# Refining a Nanobody Against a TerB Family Protein, One Trial at a Time

## The starting design and its footprint

The target is a TerB family tellurite resistance protein from Spirosoma; the sequence used here may be a single domain of it.

Target sequence: MYSPEISLGFGSIVYALSKLDGHVQKEETQIAQFLLSEGPHSALALSGYFLRESVQESAEDAYAFGMRRLIDKRAELTERTKRRFVTILLRVARSHEGMSPAELLFIRTFWRDIQPL

The binder is a nanobody, a single antibody domain that reaches its target mainly through three loops, CDR1, CDR2 and CDR3. Residues are numbered sequentially along each chain.

Starting design: QVQLVESGGGLVQAGGSLRLSCAASGSTSGILEQGWYRQAPGKQRELVATISKFGIIKYADSVKGRFTISRDNAKNTVYLQMNSLKPEDTAVYYCRHRFLTSEGTEAYWGQGTQVTVSS

Structure prediction before any mutation:
């Protein structure tokens, strides 16, 4: 199991995906809450998401915060965990009307950014 | 280290156009956001336009519809097309890039390029 810091960081990354268009959709929030609740340290992952939503943090700042947490704890990131993270992002992005080009680019960028970790 | 070099500033009459360029040299891995800020004499530096690594674009209200930010990743260059220029657009324009580094999030600034819009 990975540390709470990774869960906090990933919650922030899921928020960044949801915030890409400037507005978080209710359907995305619901699926994000469900998927983050199934993971380790779920209360902290949810805090990573919902505290940022409450202050309307930008997608870029949330991504930077989340990636910093993953980089700091990169020794704990297995290939299985990296794939699970991408799968969660895909499910959130598809929670309504399909995936936008911006969301696809975000997920591809995230996969590229975590590969060398 | 990343170095940012602005070009394209100058003197132009009101209603005219200028295109600013910001060329980046050095490592550009980890980029989060690229943008333009300006500072008029006696005023604080203000955001003009930004473009994120994900393609999200923001403009200051005062330039919406007149200015367009764009980038060419192959040339490591960010542009600001400035149309319908007004005397109040007179300022030093600065390029800024934000990066995710091993030390956190860091910002780098160019030296600035003067834009002067005459009546």
């Amino acid at each position: 199991m990975y540390s709470p810091e990774i869960s906090l960081g990933f919650g922030s990354i899921v928020y960044a995906l949801s915030k890409l268009d400037g507005h978080v959709q209710k359907e995305e929030t619901q699926i994000a809450q469900f998927l983050l609740s199934e993971g380790p340290h779920s209360a902290l992952a949810l805090s990573g998401y919902f505290l940022r939503e409450s202050v309307q943090e930008s997608a870029e700042d949330a991504y930077a915060f989340g990636m910093r947490r993953l980089i700091d704890k990169r020794a704990e990131l297995t290939e299985r965990t990296k794939r699970r993270f991408v799968t969660i992002l895909l499910r959130v992005a598809r929670s309504h009307e399909g995936m936008s080009p911006a969301e696809l680019l975000f997920i591809r960028t995230f996969w590229r950014d975590i590969q060398p970790l | 280290q990343v170095q940012l070099v602005e070009s394209g500033g100058g003197l132009v009459q009101a209603g005219g156009s200028l295109r600013l360029s910001c060329a980046a040299s050095g490592s550009t891995s980890g980029i989060l956001e690229q943008g333009w800020y300006r500072q008029a004499p006696g005023k604080q530096r203000e955001l003009v336009a930004t473009i994120s690594k994900f393609g999200i674009i923001k403009y200051a209200d005062s330039v919406k519809g007149r200015f367009t930010i764009s980038r060419d990743n192959a040339k490591n260059t960010v542009y600001l097309q400035m149309n319908s220029l007004k005397p109040e657009d007179t300022a030093v324009y600065y390029c800024r890039h934000r990066f995710l580094t091993s030390e956190g999030t860091e910002a780098y600034w160019g030296q600035g390029t003067q834009v002067t819009v005459s009546s």

Every structure and every outcome below comes from computational prediction; nothing has been measured in a laboratory.

In the modelled complex, the nanobody sits on a largely helical face of the target. In CDR2, binder Phe54 packs against target Leu20, Tyr63, Phe106 and Thr109, a mostly hydrophobic patch. Beside it, binder Lys53 forms a salt bridge with target Asp113, and binder Ser52 hydrogen-bonds to target Glu60. In CDR1, binder Leu32 rests on target Ala64, while binder Glu33 lies near Glu60, a residue of the same negative charge. In CDR3, binder Arg98 pairs with target Asp61, and the backbones of binder Thr101 and Ser102 hydrogen-bond to target Arg68.

Each trial makes one or two edits to the reference, the best design so far. An edit is carried forward only if the new design outranks that reference. Before reading each outcome, try to guess it from the chemistry.

## The CDR2 tip, CDR1 and Glu60

Trial 1 combines F54R in CDR2 with T105S in CDR3. The pair is inferior by the score, and the reference stays as it is. Phe54 fills the hydrophobic patch, whereas Thr105 only grazes target Ala64. The model gives no dependable placement for the variant, so its new contacts cannot be read. A likely reason is that Arg54 brings a positive charge to a surface that suits an uncharged ring, though T105S may also contribute.

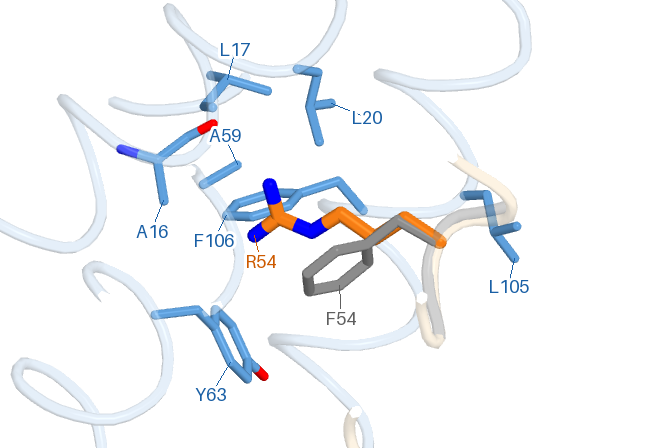
F54R beside target Leu20, Tyr63 and Phe106, with the old side chain gray, the new one orange and the target blue; the variant is laid onto the earlier design's pose. In every panel, a dashed line is a polar contact in that particular model; the text counts only contacts that most of the models share.

Trial 2 pairs E33K in CDR1 with S52N in CDR2. Together they outperform the reference in silico and become the new reference. Glu33 sits near target Glu60 with like charge; Lys33 forms a salt bridge with it instead. Asn52 keeps the hydrogen bond and packing that Ser52 has with Glu60, while the backbone bond from binder Thr101 to target Arg68 disappears. The switch from repulsion to attraction probably helps, but the trial does not separate the two edits.

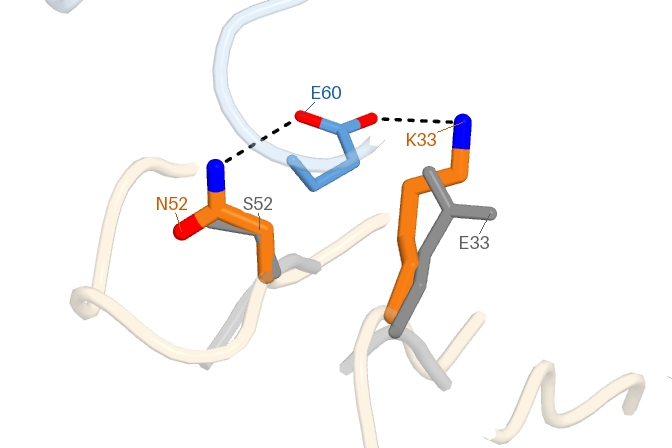
S52N and E33K, both facing target Glu60.

Trial 3 brings L32P in CDR1 and S102K in CDR3. Predicted affinity decreases sharply, so neither edit is kept. In the reference, Leu32 packs on target Ala64 and the backbone of Ser102 hydrogen-bonds to target Arg68. The variant has no reliable modelled pose, which leaves the fate of both contacts unknown. Proline's rigid backbone may disturb CDR1, but the pairing hides how much each edit costs.

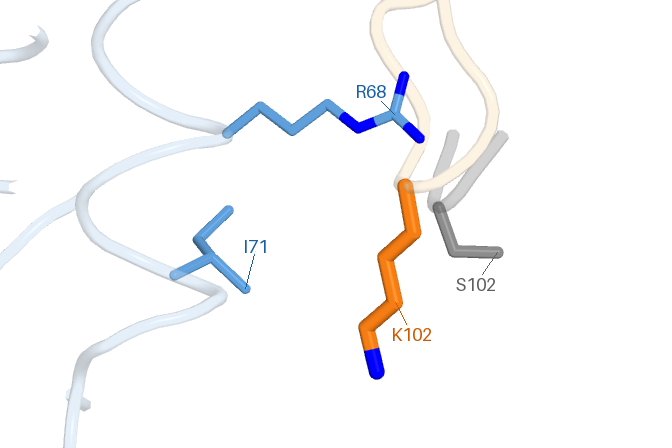
S102K near target Arg68 and Ile71, with the variant laid onto the earlier design's pose.

## Around Leu105 and Met67

Trial 4 makes a single CDR2 edit, G55N. By the score it is level with the reference, which therefore stays. Gly55 has no side chain beyond hydrogen and makes only slight contact with target Leu105; Asn55 packs against that leucine. The added contact is visible in the model, yet it brings no predicted gain here.

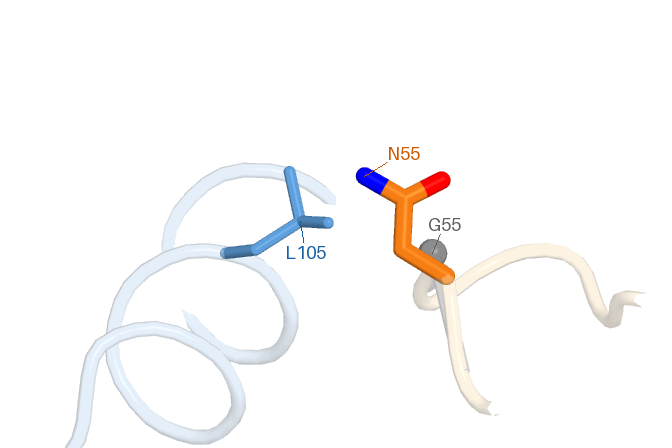
G55N beside target Leu105.

Trial 5 joins two CDR3 edits, L100R and G104P. The result is far inferior by the score, and both are dropped. Leu100 lightly touches target Ala64 and Met67, and Gly104 comes close to Arg68. No trustworthy pose emerges for the variant. A charged arginine is probably a poor match for the hydrophobic Ala64 and Met67, though the proline could be just as responsible.

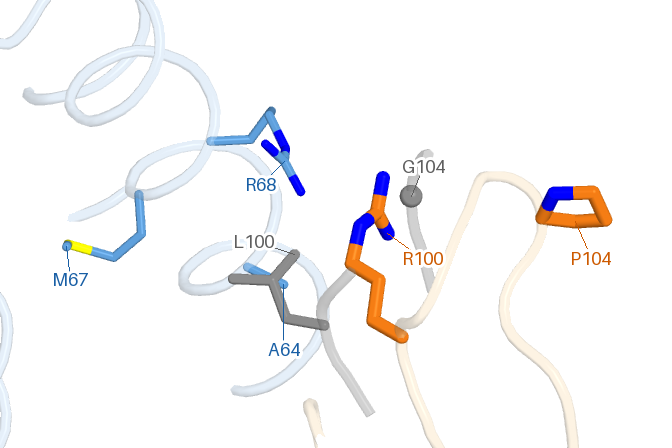
L100R and G104P near target Ala64, Met67 and Arg68.

Trial 6 returns to position 100 with L100M alone. This edit is superior by the score and joins the reference. Where Leu100 makes only light contact with target Ala64 and Met67, Met100 packs firmly on both. Because the edit stands alone, the predicted gain belongs to it; fuller hydrophobic contact is the likely reason.

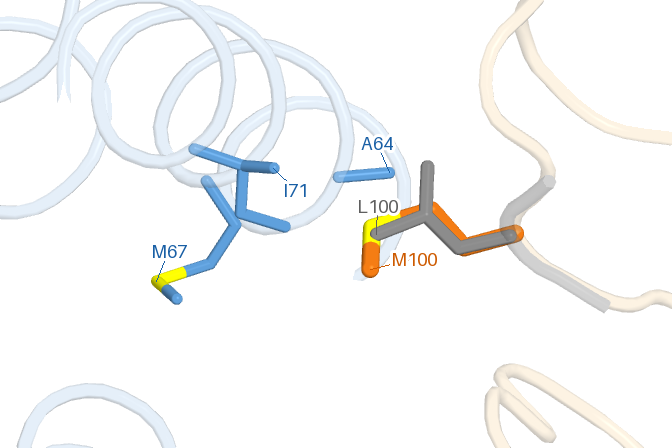
L100M against target Ala64, Met67 and Ile71.

Trial 7 tests I56V in CDR2 together with M100F in CDR3. The pair underperforms in silico, so Ile56 and Met100 remain. Val56 still packs on target Leu20, as Ile56 does. Phe100 keeps Ala64 and Met67 and adds Arg68 and Ile71. The contacts do not explain the drop: a longer list of neighbors comes with a lower predicted rank.

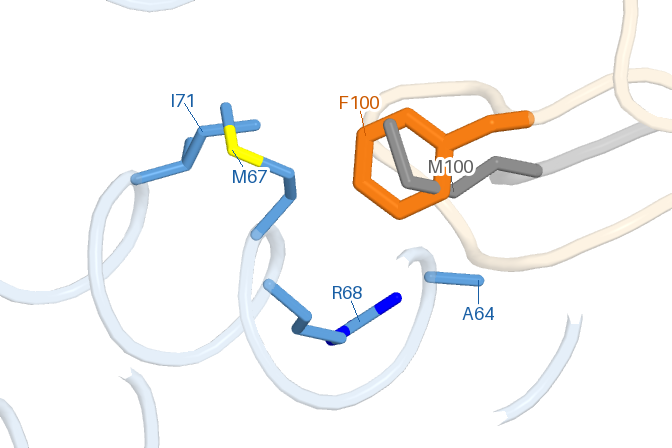
M100F among target Ala64, Met67, Arg68 and Ile71.

## The hydrophobic patch and its rim

Trial 8 places F54D in CDR2 alongside T101I in CDR3. Predicted affinity falls by a large margin, and the reference is unchanged. Phe54 still covers Leu20, Tyr63, Phe106 and Thr109 on the target, while Thr101 makes only light contact with Arg68. The variant's pose is too uncertain to interpret. Aspartate is smaller than phenylalanine and charged, which probably suits this patch badly, but T101I shares the trial.

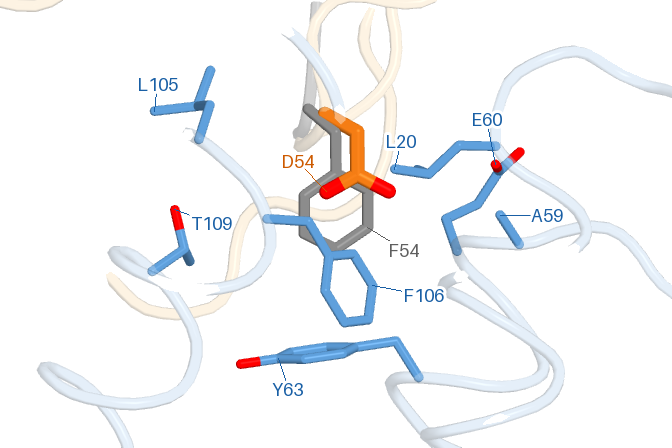
F54D near target Leu20, Tyr63, Phe106 and Thr109, with the variant laid onto the earlier design's pose.

Trial 9 changes the same residue more gently, with F54Y alone. It is far inferior by the score, and Phe54 stays. Tyrosine keeps the aromatic ring and adds one hydroxyl group, yet the model no longer settles on a confident arrangement. The likely lesson is that even this small polar addition is unwelcome among the residues that Phe54 covers.

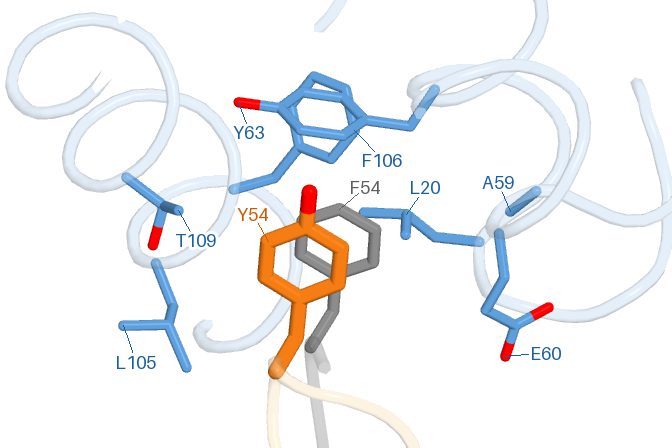
F54Y near target Leu20, Tyr63, Phe106 and Thr109.

Trial 10 moves to CDR1 with I31L. The score barely shifts, so the reference keeps Ile31. Neither the isoleucine nor the leucine has a lasting contact with the target. Swapping two hydrophobic side chains of similar size away from the interface would be expected to matter little.

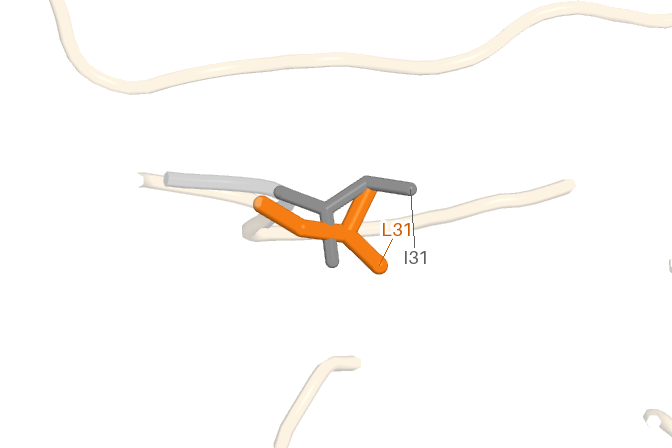
I31L in CDR1, with no target residue close enough to be drawn.

Trial 11 pairs K53L in CDR2 with T105N in CDR3. Predicted affinity increases, and both edits enter the reference. Lys53 packs on target Tyr63 and Thr109 and forms the salt bridge with Asp113. Leu53 gives up that salt bridge and packs on Glu60 and Tyr63, while position 105 still only skims Ala64. Leucine's hydrophobic side chain may suit Tyr63 well enough to offset the lost charge pair, but the contacts alone do not settle it, and T105N could also play a part.

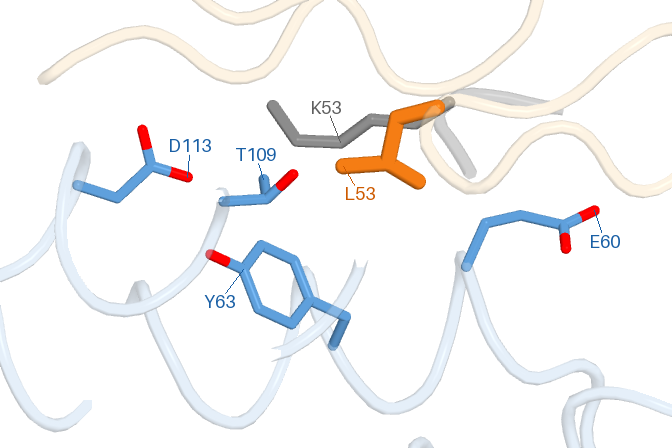
K53L near target Glu60, Tyr63, Thr109 and Asp113.

Trial 12 tries G55N again, now in a reference that also carries Met100, Leu53 and Asn105. This time the edit is superior by the score and is kept. The contact change is the same as before: a slight touch on target Leu105 becomes packing. Since the local picture matches the earlier attempt, the different outcome probably depends on the altered surroundings, though the contacts do not show how.

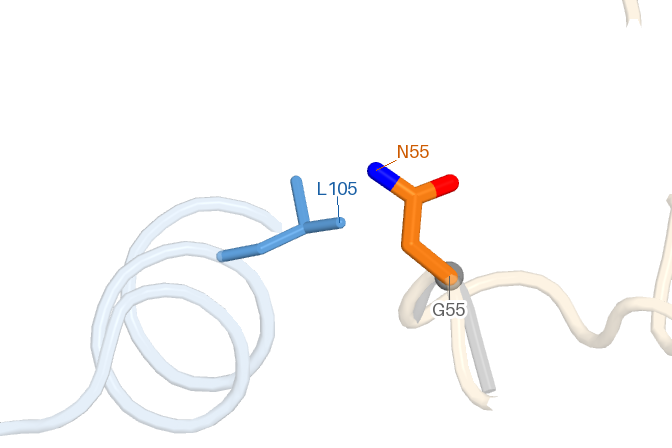
G55N beside target Leu105, in the updated reference.

## CDR3 beside Arg68

Trial 13 combines N55Q in CDR2 with S102V in CDR3. The pair scores about the same as the reference, which is retained. Gln55 still packs on target Leu105, and the backbone of Val102 keeps its hydrogen bond to Arg68. Elsewhere, binder Lys33 gains packing on Glu60 and Phe54 on Ala59, while Met100 loses Ala64. With the main contacts at both edited sites preserved, a flat result is unsurprising.

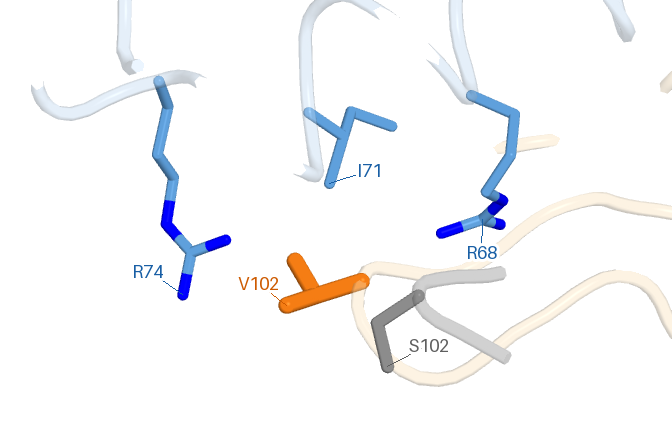
S102V near target Arg68, Ile71 and Arg74, with the old binder laid onto the new pose.

Trial 14 edits CDR3 twice, with M100Q and N105T. Again there is no clear difference by the score, and the reference stands. Gln100 keeps packing on target Ala64 but loses Met67; Thr105 still brushes Asp61. Binder Ile56 gains Ala102 and Leu105, whereas Asn55 loses Leu105 and the Ser102 backbone loses its bond to Arg68. These gains and losses may roughly cancel.

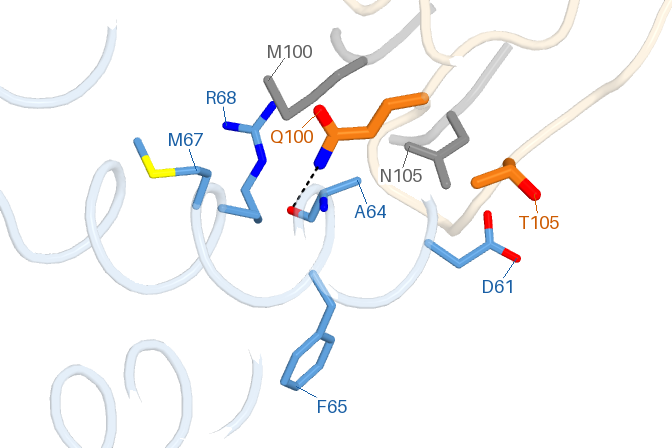
M100Q and N105T near target Asp61, Ala64 and Met67.

Trial 15 makes one CDR2 edit, F54S. It underperforms badly in silico, so Phe54 remains. Ser54 packs only on target Leu20 and Ala102, leaving Tyr63, Phe106 and Thr109. The salt bridge from binder Lys33 to Glu60 is also lost, as is the packing of Leu53 on that residue. Serine is probably too small and too polar to replace the ring.

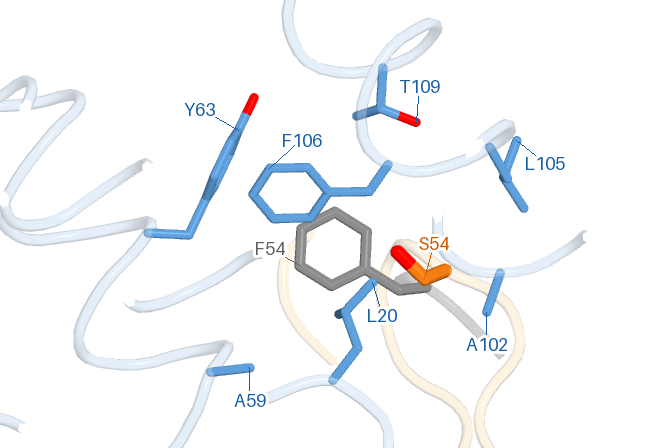
F54S near target Leu20, Tyr63, Ala102 and Phe106.

Trial 16 sets L53F in CDR2 beside S102D in CDR3. Predicted affinity drops heavily, and neither edit is adopted. In the reference, Leu53 packs on target Glu60 and Tyr63, and the Ser102 backbone bonds to Arg68. The variant has no firm modelled pose. Opposite charges might have been expected to favor Asp102 near Arg68, so the contacts leave this result unexplained.

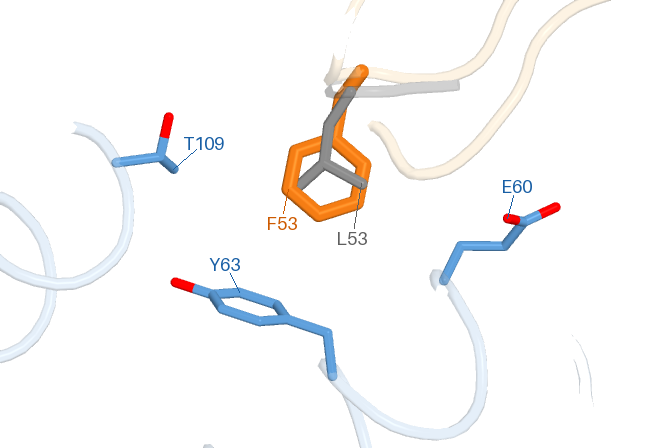
L53F near target Glu60, Tyr63 and Thr109.

Trial 17 pairs S102L with G104S, both in CDR3. The new design is superior by the score and becomes the reference. Leu102 keeps the backbone hydrogen bond to target Arg68, and the backbone of Ser104 adds another. Binder Asn105 also gains a hydrogen bond to Arg68, Lys33 packs on Glu60, and Met100 trades Ala64 for Asp113. The extra hydrogen bonding around Arg68 may explain the gain, but credit stays with the pair.

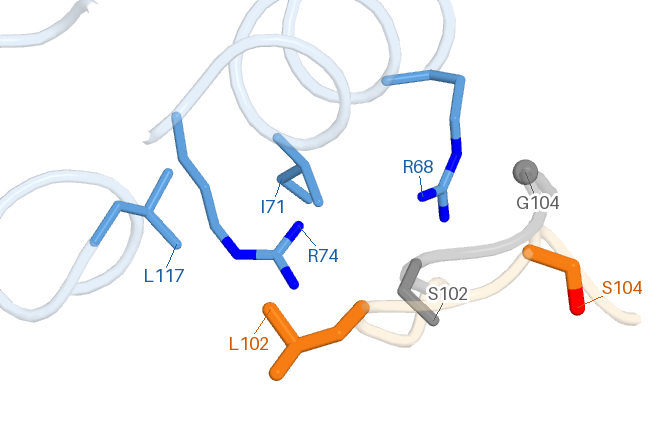
S102L and G104S near target Arg68, Ile71 and Arg74, with the old binder laid onto the new pose.

This last reference is the best design overall, and its predicted affinity is far superior to that of the start. It carries E33K, S52N, K53L, G55N, L100M, S102L, G104S and T105N.

Final design: QVQLVESGGGLVQAGGSLRLSCAASGSTSGILKQGWYRQAPGKQRELVATINLFNIIKYADSVKGRFTISRDNAKNTVYLQMNSLKPEDTAVYYCRHRFMTLESNEAYWGQGTQVTVSS

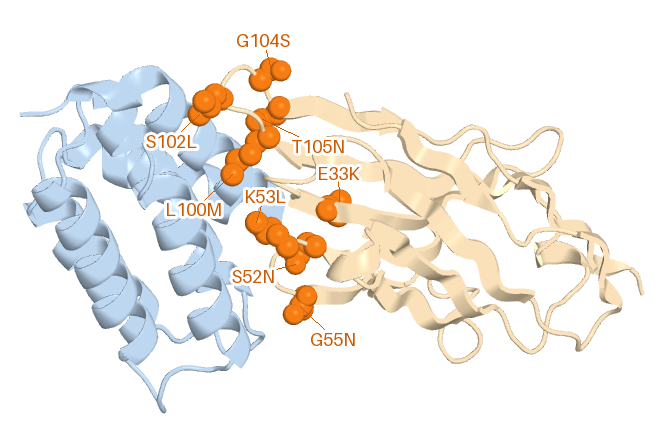
The whole final complex, with the target pale blue, the binder pale orange and the side chains that differ from the start shown as orange spheres.

## What this target wants from a binder

The predictions favor a phenylalanine at binder position 54, set against Leu20, Ala59, Tyr63, Phe106 and Thr109 of the target. Tyrosine and serine each fail there alone, and arginine and aspartate fail in pairs, so polar or charged replacements are best avoided.

Near target Glu60, they favor a positive charge at position 33 and a hydrogen-bonding side chain at 52, although Lys33 and Asn52 are tested only together. At 53, leucine arrives in a superior pair despite losing a salt bridge; phenylalanine appears in an inferior one. Asparagine at 55 packs on Leu105, but its predicted benefit depends on the rest of the design.

At position 100, methionine is the best choice seen, facing Met67. Glutamine is tolerated in its pair, while arginine and phenylalanine appear only in inferior pairs. Around Arg68, the design benefits from CDR3 backbone hydrogen bonds, with Leu102 and Ser104 arriving together. Lysine or aspartate at 102 and proline at 32 or 104 carry a warning, though each is tested only alongside another edit. Binder Arg98, paired with target Asp61, is never varied; keeping it is sensible but untested.

The broader lesson is to match the character of each patch before counting contacts, and to retest a neutral edit once its surroundings change.